# Nanobody mutations against a Salinimicrobium DUF2141 protein

The target was a DUF2141 domain-containing protein from Salinimicrobium.

Target sequence: MKNLIYLAFLFLSLGSQAQSADLSVEVSNVSGTKGIVIFSLFNKKNFMGPSPLSSLRAKIKDGLASASFKDLKPGEYGVIALHDKNENGKMDYSVQGMPLEDYGVSNNTLTFGPPQWEDAAFIIESKDKELKIRF

Starting nanobody, numbered sequentially along the chain: EVQLVESGGGLVQAGGSLRLSCAASGRTFSSAHMGWFRQAPGKERTFVARISKSGSSTYYADSVKGRFTISRDNAKNTVYLQMNSLKPEDTAIYYCAALGRDEDGGKVVYWGQGTQVTVSS

Modelled complex:
Amino acid sequence: MKNLIYLAFLFLSLGSQAQSADLSVEVSNVSGTKGIVIFSLFNKKNFMGPSPLSSLRAKIKDGLASASFKDLKPGEYGVIALHDKNENGKMDYSVQGMPLEDYGVSNNTLTFGPPQWEDAAFIIESKDKELKIRF
Amino acid sequence: EVQLVESGGGLVQAGGSLRLSCAASGRTFSSAHMGWFRQAPGKERTFVARISKSGSSTYYADSVKGRFTISRDNAKNTVYLQMNSLKPEDTAIYYCAALGRDEDGGKVVYWGQGTQVTVSS
Repeated sequence: MKNLIYLAFLFLSLGSQAQSADLSVEVSNVSGTKGIVIFSLFNKKNFMGPSPLSSLRAKIKDGLASASFKDLKPGEYGVIALHDKNENGKMDYSVQGMPLEDYGVSNNTLTFGPPQWEDAAFIIESKDKELKIRF
Repeated sequence: EVQLVESGGGLVQAGGSLRLSCAASGRTFSSAHMGWFRQAPGKERTFVARISKSGSSTYYADSVKGRFTISRDNAKNTVYLQMNSLKPEDTAIYYCAALGRDEDGGKVVYWGQGTQVTVSS
């Protein structure tokens, strides 16, 4: 009885091992060498809000910036990449009404103004994922 | 790579209404945000309104909120601007806009040729 329960508990433990995935993100068309790239990870509730789920800073080397979000639970996410040239952490919109700062979104949707969730949303399951974002 | 043609402009009395249309060709717009901009005489081109690819999200300049409504018909590749309660300060050339990428992969704004709206007092 105890050994059979222990064996069943062991199988449940193996079958319930938490699934997580790493998310690699990259921008390869960064212009100039000033500042950093900020990768911000969101869920739907907090998309484009002041408190992303996670935020990673990446240095620019040869027009490239990259980072990795580790151990993500399965779910829907969105990523914003911003070239923060003055390192103030803000995305600003020009008087011309355009978010013309160098930024990109997961799925690479071109947007006027702030991206919407539908522009950025993607699914993380059990496998690692790579996003190549364009400014 | 995309061509935008605005229509529906004209002369209207203050308090009146106009509906602008922007027909797109050369590429589908069902996957892109669209916008309206305007340029008053002697001024820079300024933002008026934008609409998400599905049409579910819109955003307006403060000066037109509550008076203008942007919409789209993706089956017709057309974006609209309904302009109500027009004021003389709305007098401008109105431009439709779409984002795209040039040959080098850089972001570029495609503009229509514009349609004149004149609001008389």

All structures and binding effects here are model predictions, and experiments might show something different.

## CDR3 and CDR1 along target residues 110–112

Trial 1 made L99→F and R101→E in the starting binder, the first lead. L99 lay against target L110, T111 and F112, while R101 touched target L110, sat near the like-charged R134 and hydrogen-bonded to the F135 backbone. The predicted interaction suffered greatly, and both mutations were dropped. The variant could not be placed reliably, so neither could be blamed individually.

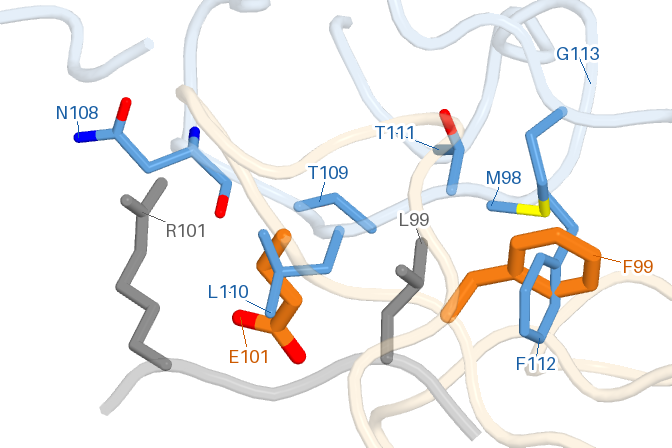
L99→F and R101→E overlaid on the earlier design's pose near target L110, T111 and F112, with old side chains gray, new ones orange and target residues blue. Only one of the repeated predictions is pictured each time, with dashes for its possible hydrogen bonds; the text goes by what most predictions agree on, which may be fewer bonds.

Trial 2 combined K53→A, in CDR2, with L99→M. K53 had rested against target E118, and L99 against target residues 110–112. As far as predicted binding went, the pair was about neutral and was not kept. A53 made no lasting contact, while M99 retained target L110 and F112. The E118 contact therefore seemed dispensable, and methionine a passable substitute for leucine.

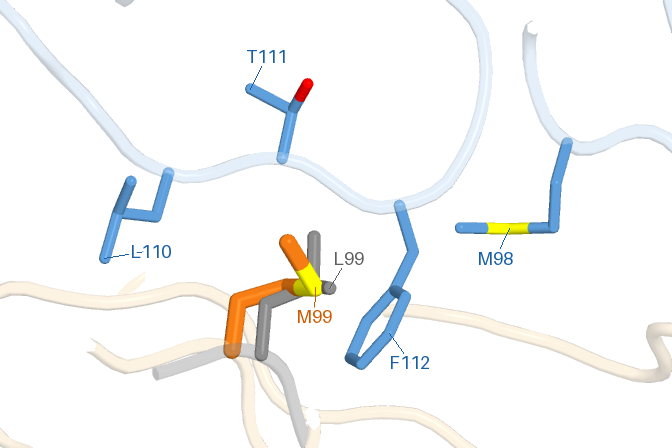
L99→M beside target L110, T111 and F112.

Trial 3 introduced H33→L and G100→Y. In CDR1, H33 contacted target T111 and hydrogen-bonded to D119 and the F112 backbone; G100 only grazed target L110. With this pair, predicted binding got better, and the variant became the current lead. The binder repositioned, with L33 against target L110, T111 and F112 and framework F47 reaching target F112 and G113. Binder Y100 remained marginal, so nonpolar packing around L33 was a plausible, though not isolated, source of the gain.

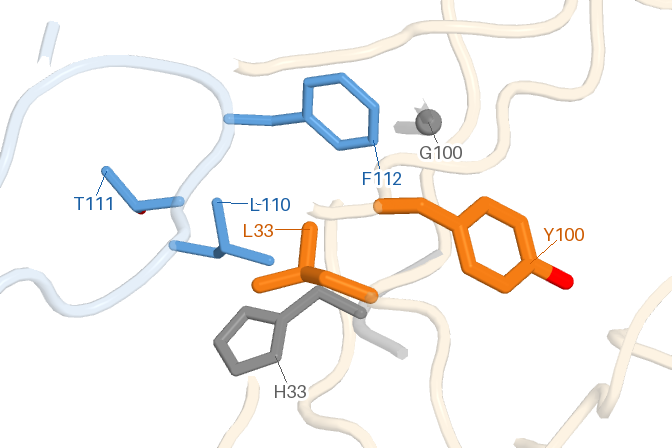
H33→L and G100→Y near target L110, T111 and F112, with the old binder overlaid on the new pose.

## CDR2 and its neighbors around target F112

Trial 4 tested G35→S and Y59→L. G35, in CDR1, skimmed target F112, and Y59, in CDR2, leaned on target Q116. The modelled interaction suffered, and the lead stood. S35 met target F112 and L59 touched P114 and Q116, but binder F47 lost its contact with F112. A side chain at position 35 may have disturbed the fit around that ring.

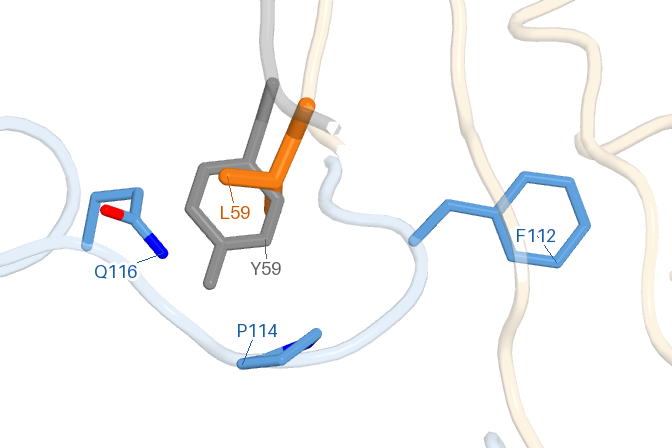
Y59→L beside target P114 and Q116.

Trial 5 made R50→I, K53→R and G105→K. In CDR2, R50 hydrogen-bonded to target T111 and the F112 backbone and formed a salt bridge with D119. K53 no longer had a stable contact, and G105, in CDR3, brushed target N29, R134 and F135. For predicted binding, the set was strongly detrimental and was discarded. No dependable complex emerged. Isoleucine could not supply R50's polar bonds, a possible cause among the three changes.

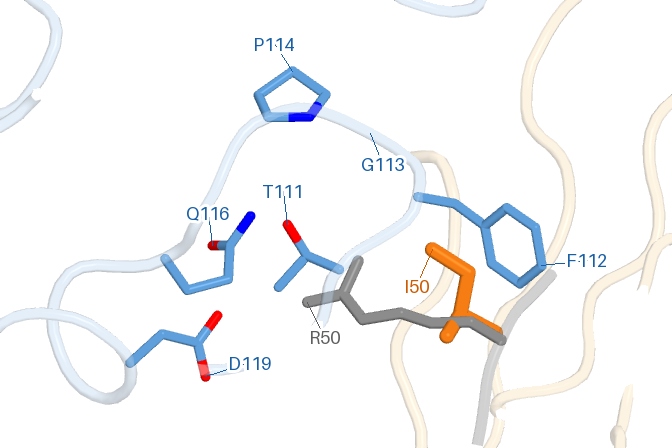
R50→I near target T111, F112 and D119.

Trial 6 combined R50→K, L99→R and D104→W. R50 held its polar network, L99 covered target residues 110–112, and the backbone of D104, in CDR3, hydrogen-bonded to target R134. Here, predicted binding got far worse, and the lead was retained. The variant's placement was uncertain. Preserving the charge at position 50 was not enough in this combination, which also put a charge at a largely nonpolar contact.

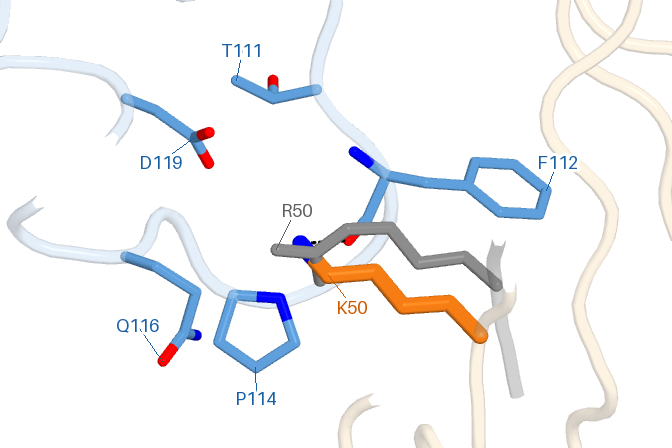
R50→K near target T111, F112 and D119.

Trial 7 introduced R50→H, A98→P and D104→S. R50 and D104 bonded as before, while A98, in CDR3, lightly touched target F112. The computed interaction suffered, and the set was dropped. H50 kept the hydrogen bond to the target F112 backbone but lost those to T111 and D119. S104 preserved its backbone bond, and P98 made no persistent contact. The unreplaced salt bridge, or a proline distorting CDR3, could have explained the decline.

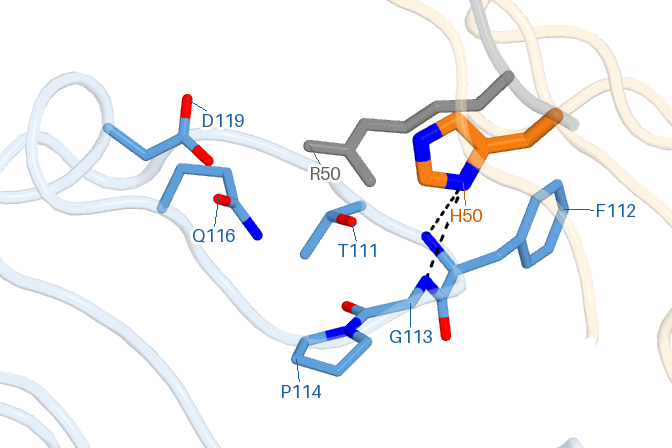
R50→H beside target T111, F112 and D119.

Trial 8 tested L33→W, G35→P and Y59→H. L33 sat against target residues 110–112, G35 was just within reach of F112, and Y59 touched Q116. In terms of expected binding, these mutations were severely detrimental, and none was kept. No credible binding arrangement was found. Tryptophan may have been too bulky, or proline may have disrupted the strand at position 35.

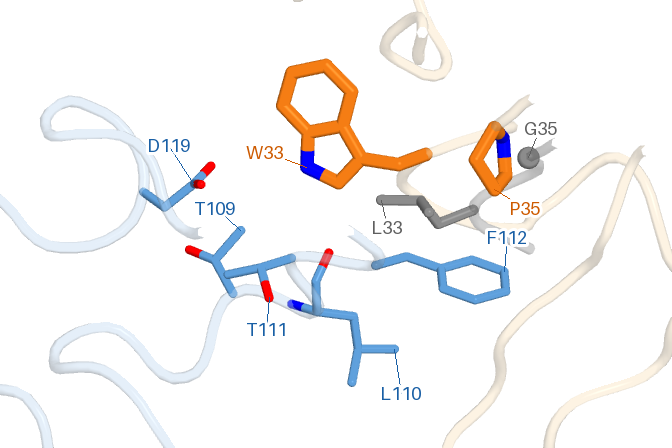
L33→W and G35→P near target L110, T111 and F112.

Trial 9 made K53→P and S56→N, at CDR2 positions that had no consistent contact with the target. When it came to this pair, predicted binding improved, and the variant became the current lead. Neither new residue engaged the target, and binder E44 lost its contact with target Q96. The contacts did not explain the gain, although proline might have stiffened the loop.

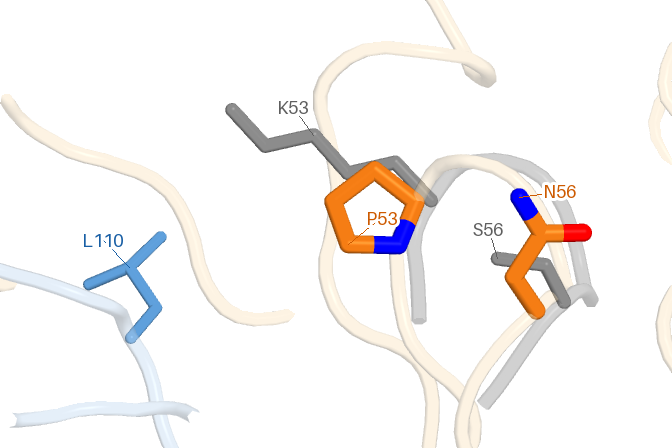
K53→P and S56→N, with target L110 drawn.

## The base and tip of CDR3

Trial 10 combined A98→F with L99→Y. A98 grazed target F112, and L99 rested on L110 and F112. The predicted interaction suffered badly, leaving the lead unchanged. Y99 still touched both target residues and binder F98 held no contact, while binder V109 lost target F112. Adjacent aromatic side chains probably fitted poorly at the base of the loop.

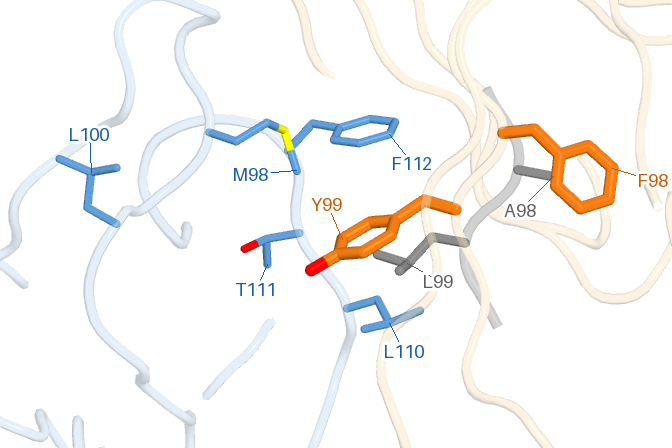
L99→Y and A98→F near target L100, L110 and F112.

Trial 11 introduced G35→M and G106→I. G35 bordered target F112, while G106, in CDR3, brushed target N29, R134 and F135. As far as modelled binding went, the pair was highly detrimental and was rejected. M35 reached target F112, but the binder moved, and its R50, A97 and L99 all stopped packing against that residue. I106 found no stable partner. As in trial 4, filling the space at position 35 seemed to displace other contacts.

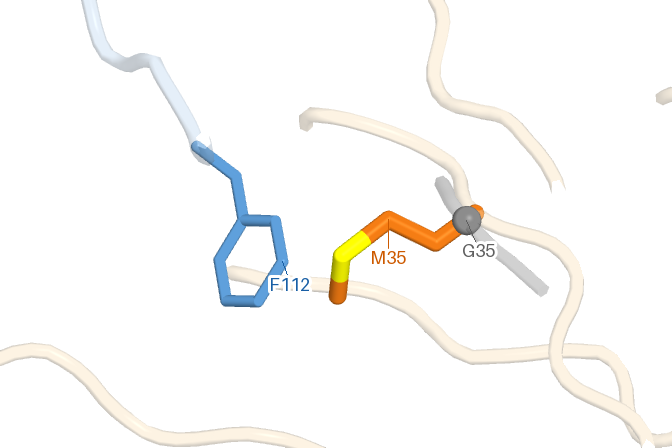
G35→M beside target F112.

Trial 12 tested Y59→H, R101→I and V109→I. Y59 lay against target P114 and Q116, R101 touched target L110 and hydrogen-bonded to the N108 and F135 backbones, and V109, in CDR3, contacted target L100 and F112. With these mutations, predicted binding fell sharply, and the lead stood. The complex could not be modelled with confidence. Losing arginine's hydrogen-bond donors was one possible cause, consistent with trial 1, though neither trial isolated it.

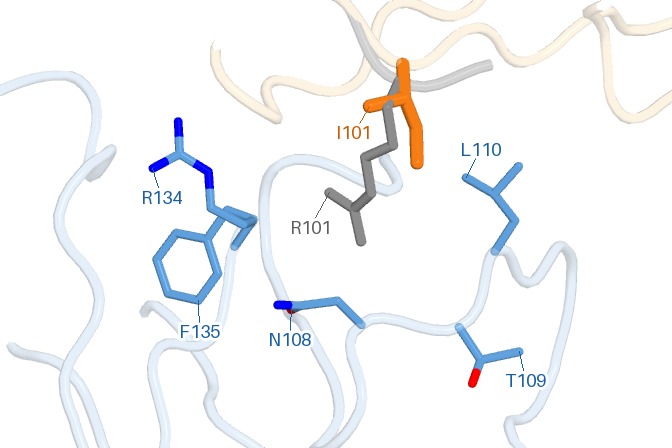
R101→I near target N108, L110, R134 and F135.

Trial 13 made L99→R and D104→S. L99 contacted target L110 and F112, and D104 bonded through its backbone to target R134. The expected interaction suffered, and both were dropped. R99 kept leucine's contacts and added a hydrogen bond to the target T111 backbone, but binder R50 lost its bonds to T111 and F112, and S104 lost the one to R134. The new bond apparently did not repay those losses.

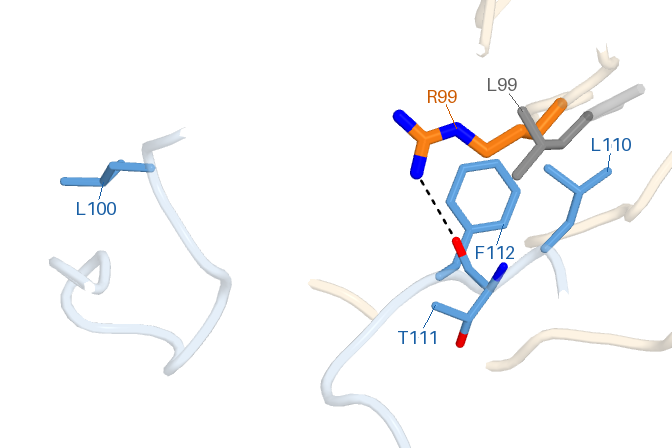
L99→R beside target L110, T111 and F112.

## The polar rim and its nonpolar center

Trial 14 combined R50→D, S57→R and G106→N. R50 hydrogen-bonded to target T111 and the F112 and P114 backbones, and paired with D119. S57, in CDR2, had no regular partner, and G106 skimmed target N29, R134 and F135. For predicted binding, the set was beneficial, and it became the current lead. D50 hydrogen-bonded to the target F112 and G113 backbones, R57 took over the D119 salt bridge and touched Q116, and N106 hydrogen-bonded to target N29 and R134. Unlike earlier replacements of R50, this one came with another partner for D119. That may have mattered, but the three contributions could not be separated.

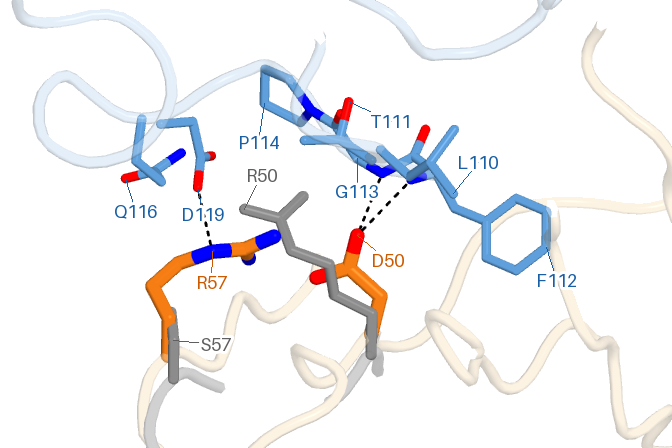
R50→D and S57→R near target F112, G113, Q116 and D119.

Trial 15 introduced A97→I and L99→E in CDR3. A97 lay against target F112, and L99 against target L100, L110 and F112. Now predicted binding got much worse, and the lead was retained. The binder settled differently: I97 touched target M98 and F112, while E99 kept only F112. A carboxylate was probably ill suited to the target's leucines, and the larger I97 may have added crowding.

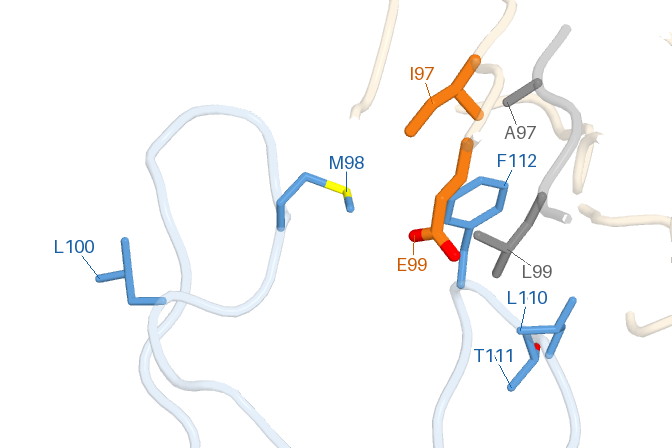
L99→E and A97→I near target M98, L100, L110 and F112.

Trial 16 tested L33→I, Y59→N and G105→Y. L33 contacted target residues 110–112, Y59 covered P114 and Q116, and G105 lay at the edge of N29, R134 and F135. The computed interaction suffered heavily, and the mutations were discarded. I33 lost target T111, N59 hydrogen-bonded to Q116 but lost P114, and Y105 met R134. Binder R57 also stopped packing against target Q116 and D119. The new contacts seemingly could not make up for the altered fit.

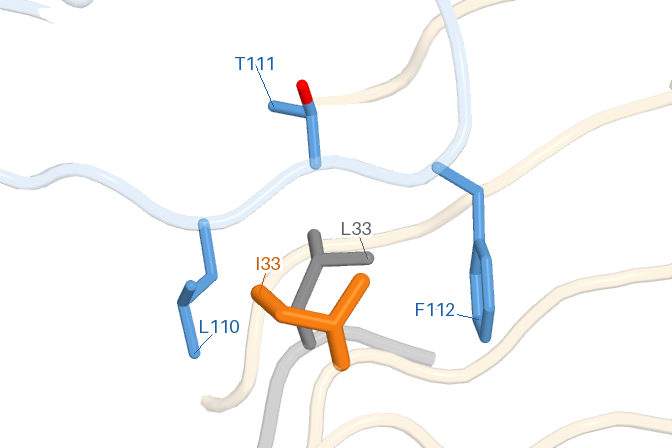
L33→I beside target L110, T111 and F112.

## The assembled interface

The best design was that of trial 14, carrying H33→L, R50→D, K53→P, S56→N, S57→R, G100→Y and G106→N. It was predicted to bind far better than the starting nanobody, with a confidently modelled interface.

Final sequence: EVQLVESGGGLVQAGGSLRLSCAASGRTFSSALMGWFRQAPGKERTFVADISPSGNRTYYADSVKGRFTISRDNAKNTVYLQMNSLKPEDTAIYYCAALYRDEDGNKVVYWGQGTQVTVSS

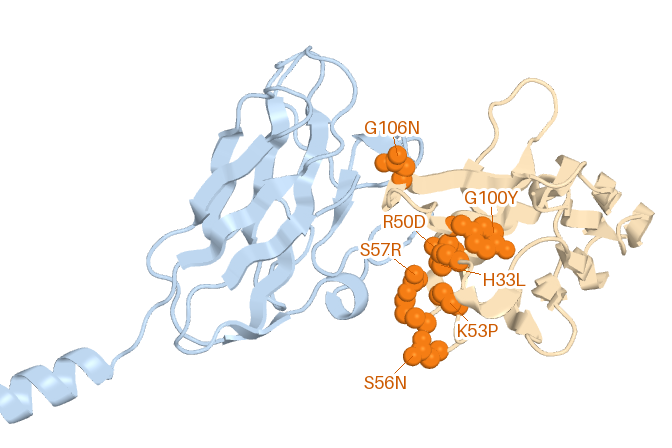
The final complex, with the target pale blue, the binder pale orange and side chains that differ from the start as orange spheres.

The predictions favored a close nonpolar fit around target F112, supplied by binder L33, F37, F47, A97, L99 and V109, with the two leucines also covering target L110. Around it, they favored polar partners: binder D50 for the target's F112–G113 backbone together with R57 for D119, and N106 for target N29 and R134. Binder R101 and K107 offered long hydrogen-bond donors to the target backbone, and Y59 laid a ring against target P114 and Q116.

Because mutations were always tested in groups, the cautions apply to combinations. The predictions disfavored variants that replaced binder G35, Y59 or R101, put aromatic or charged residues at position 99, exchanged L33 for tryptophan or isoleucine, or removed R50 without providing another partner for target D119.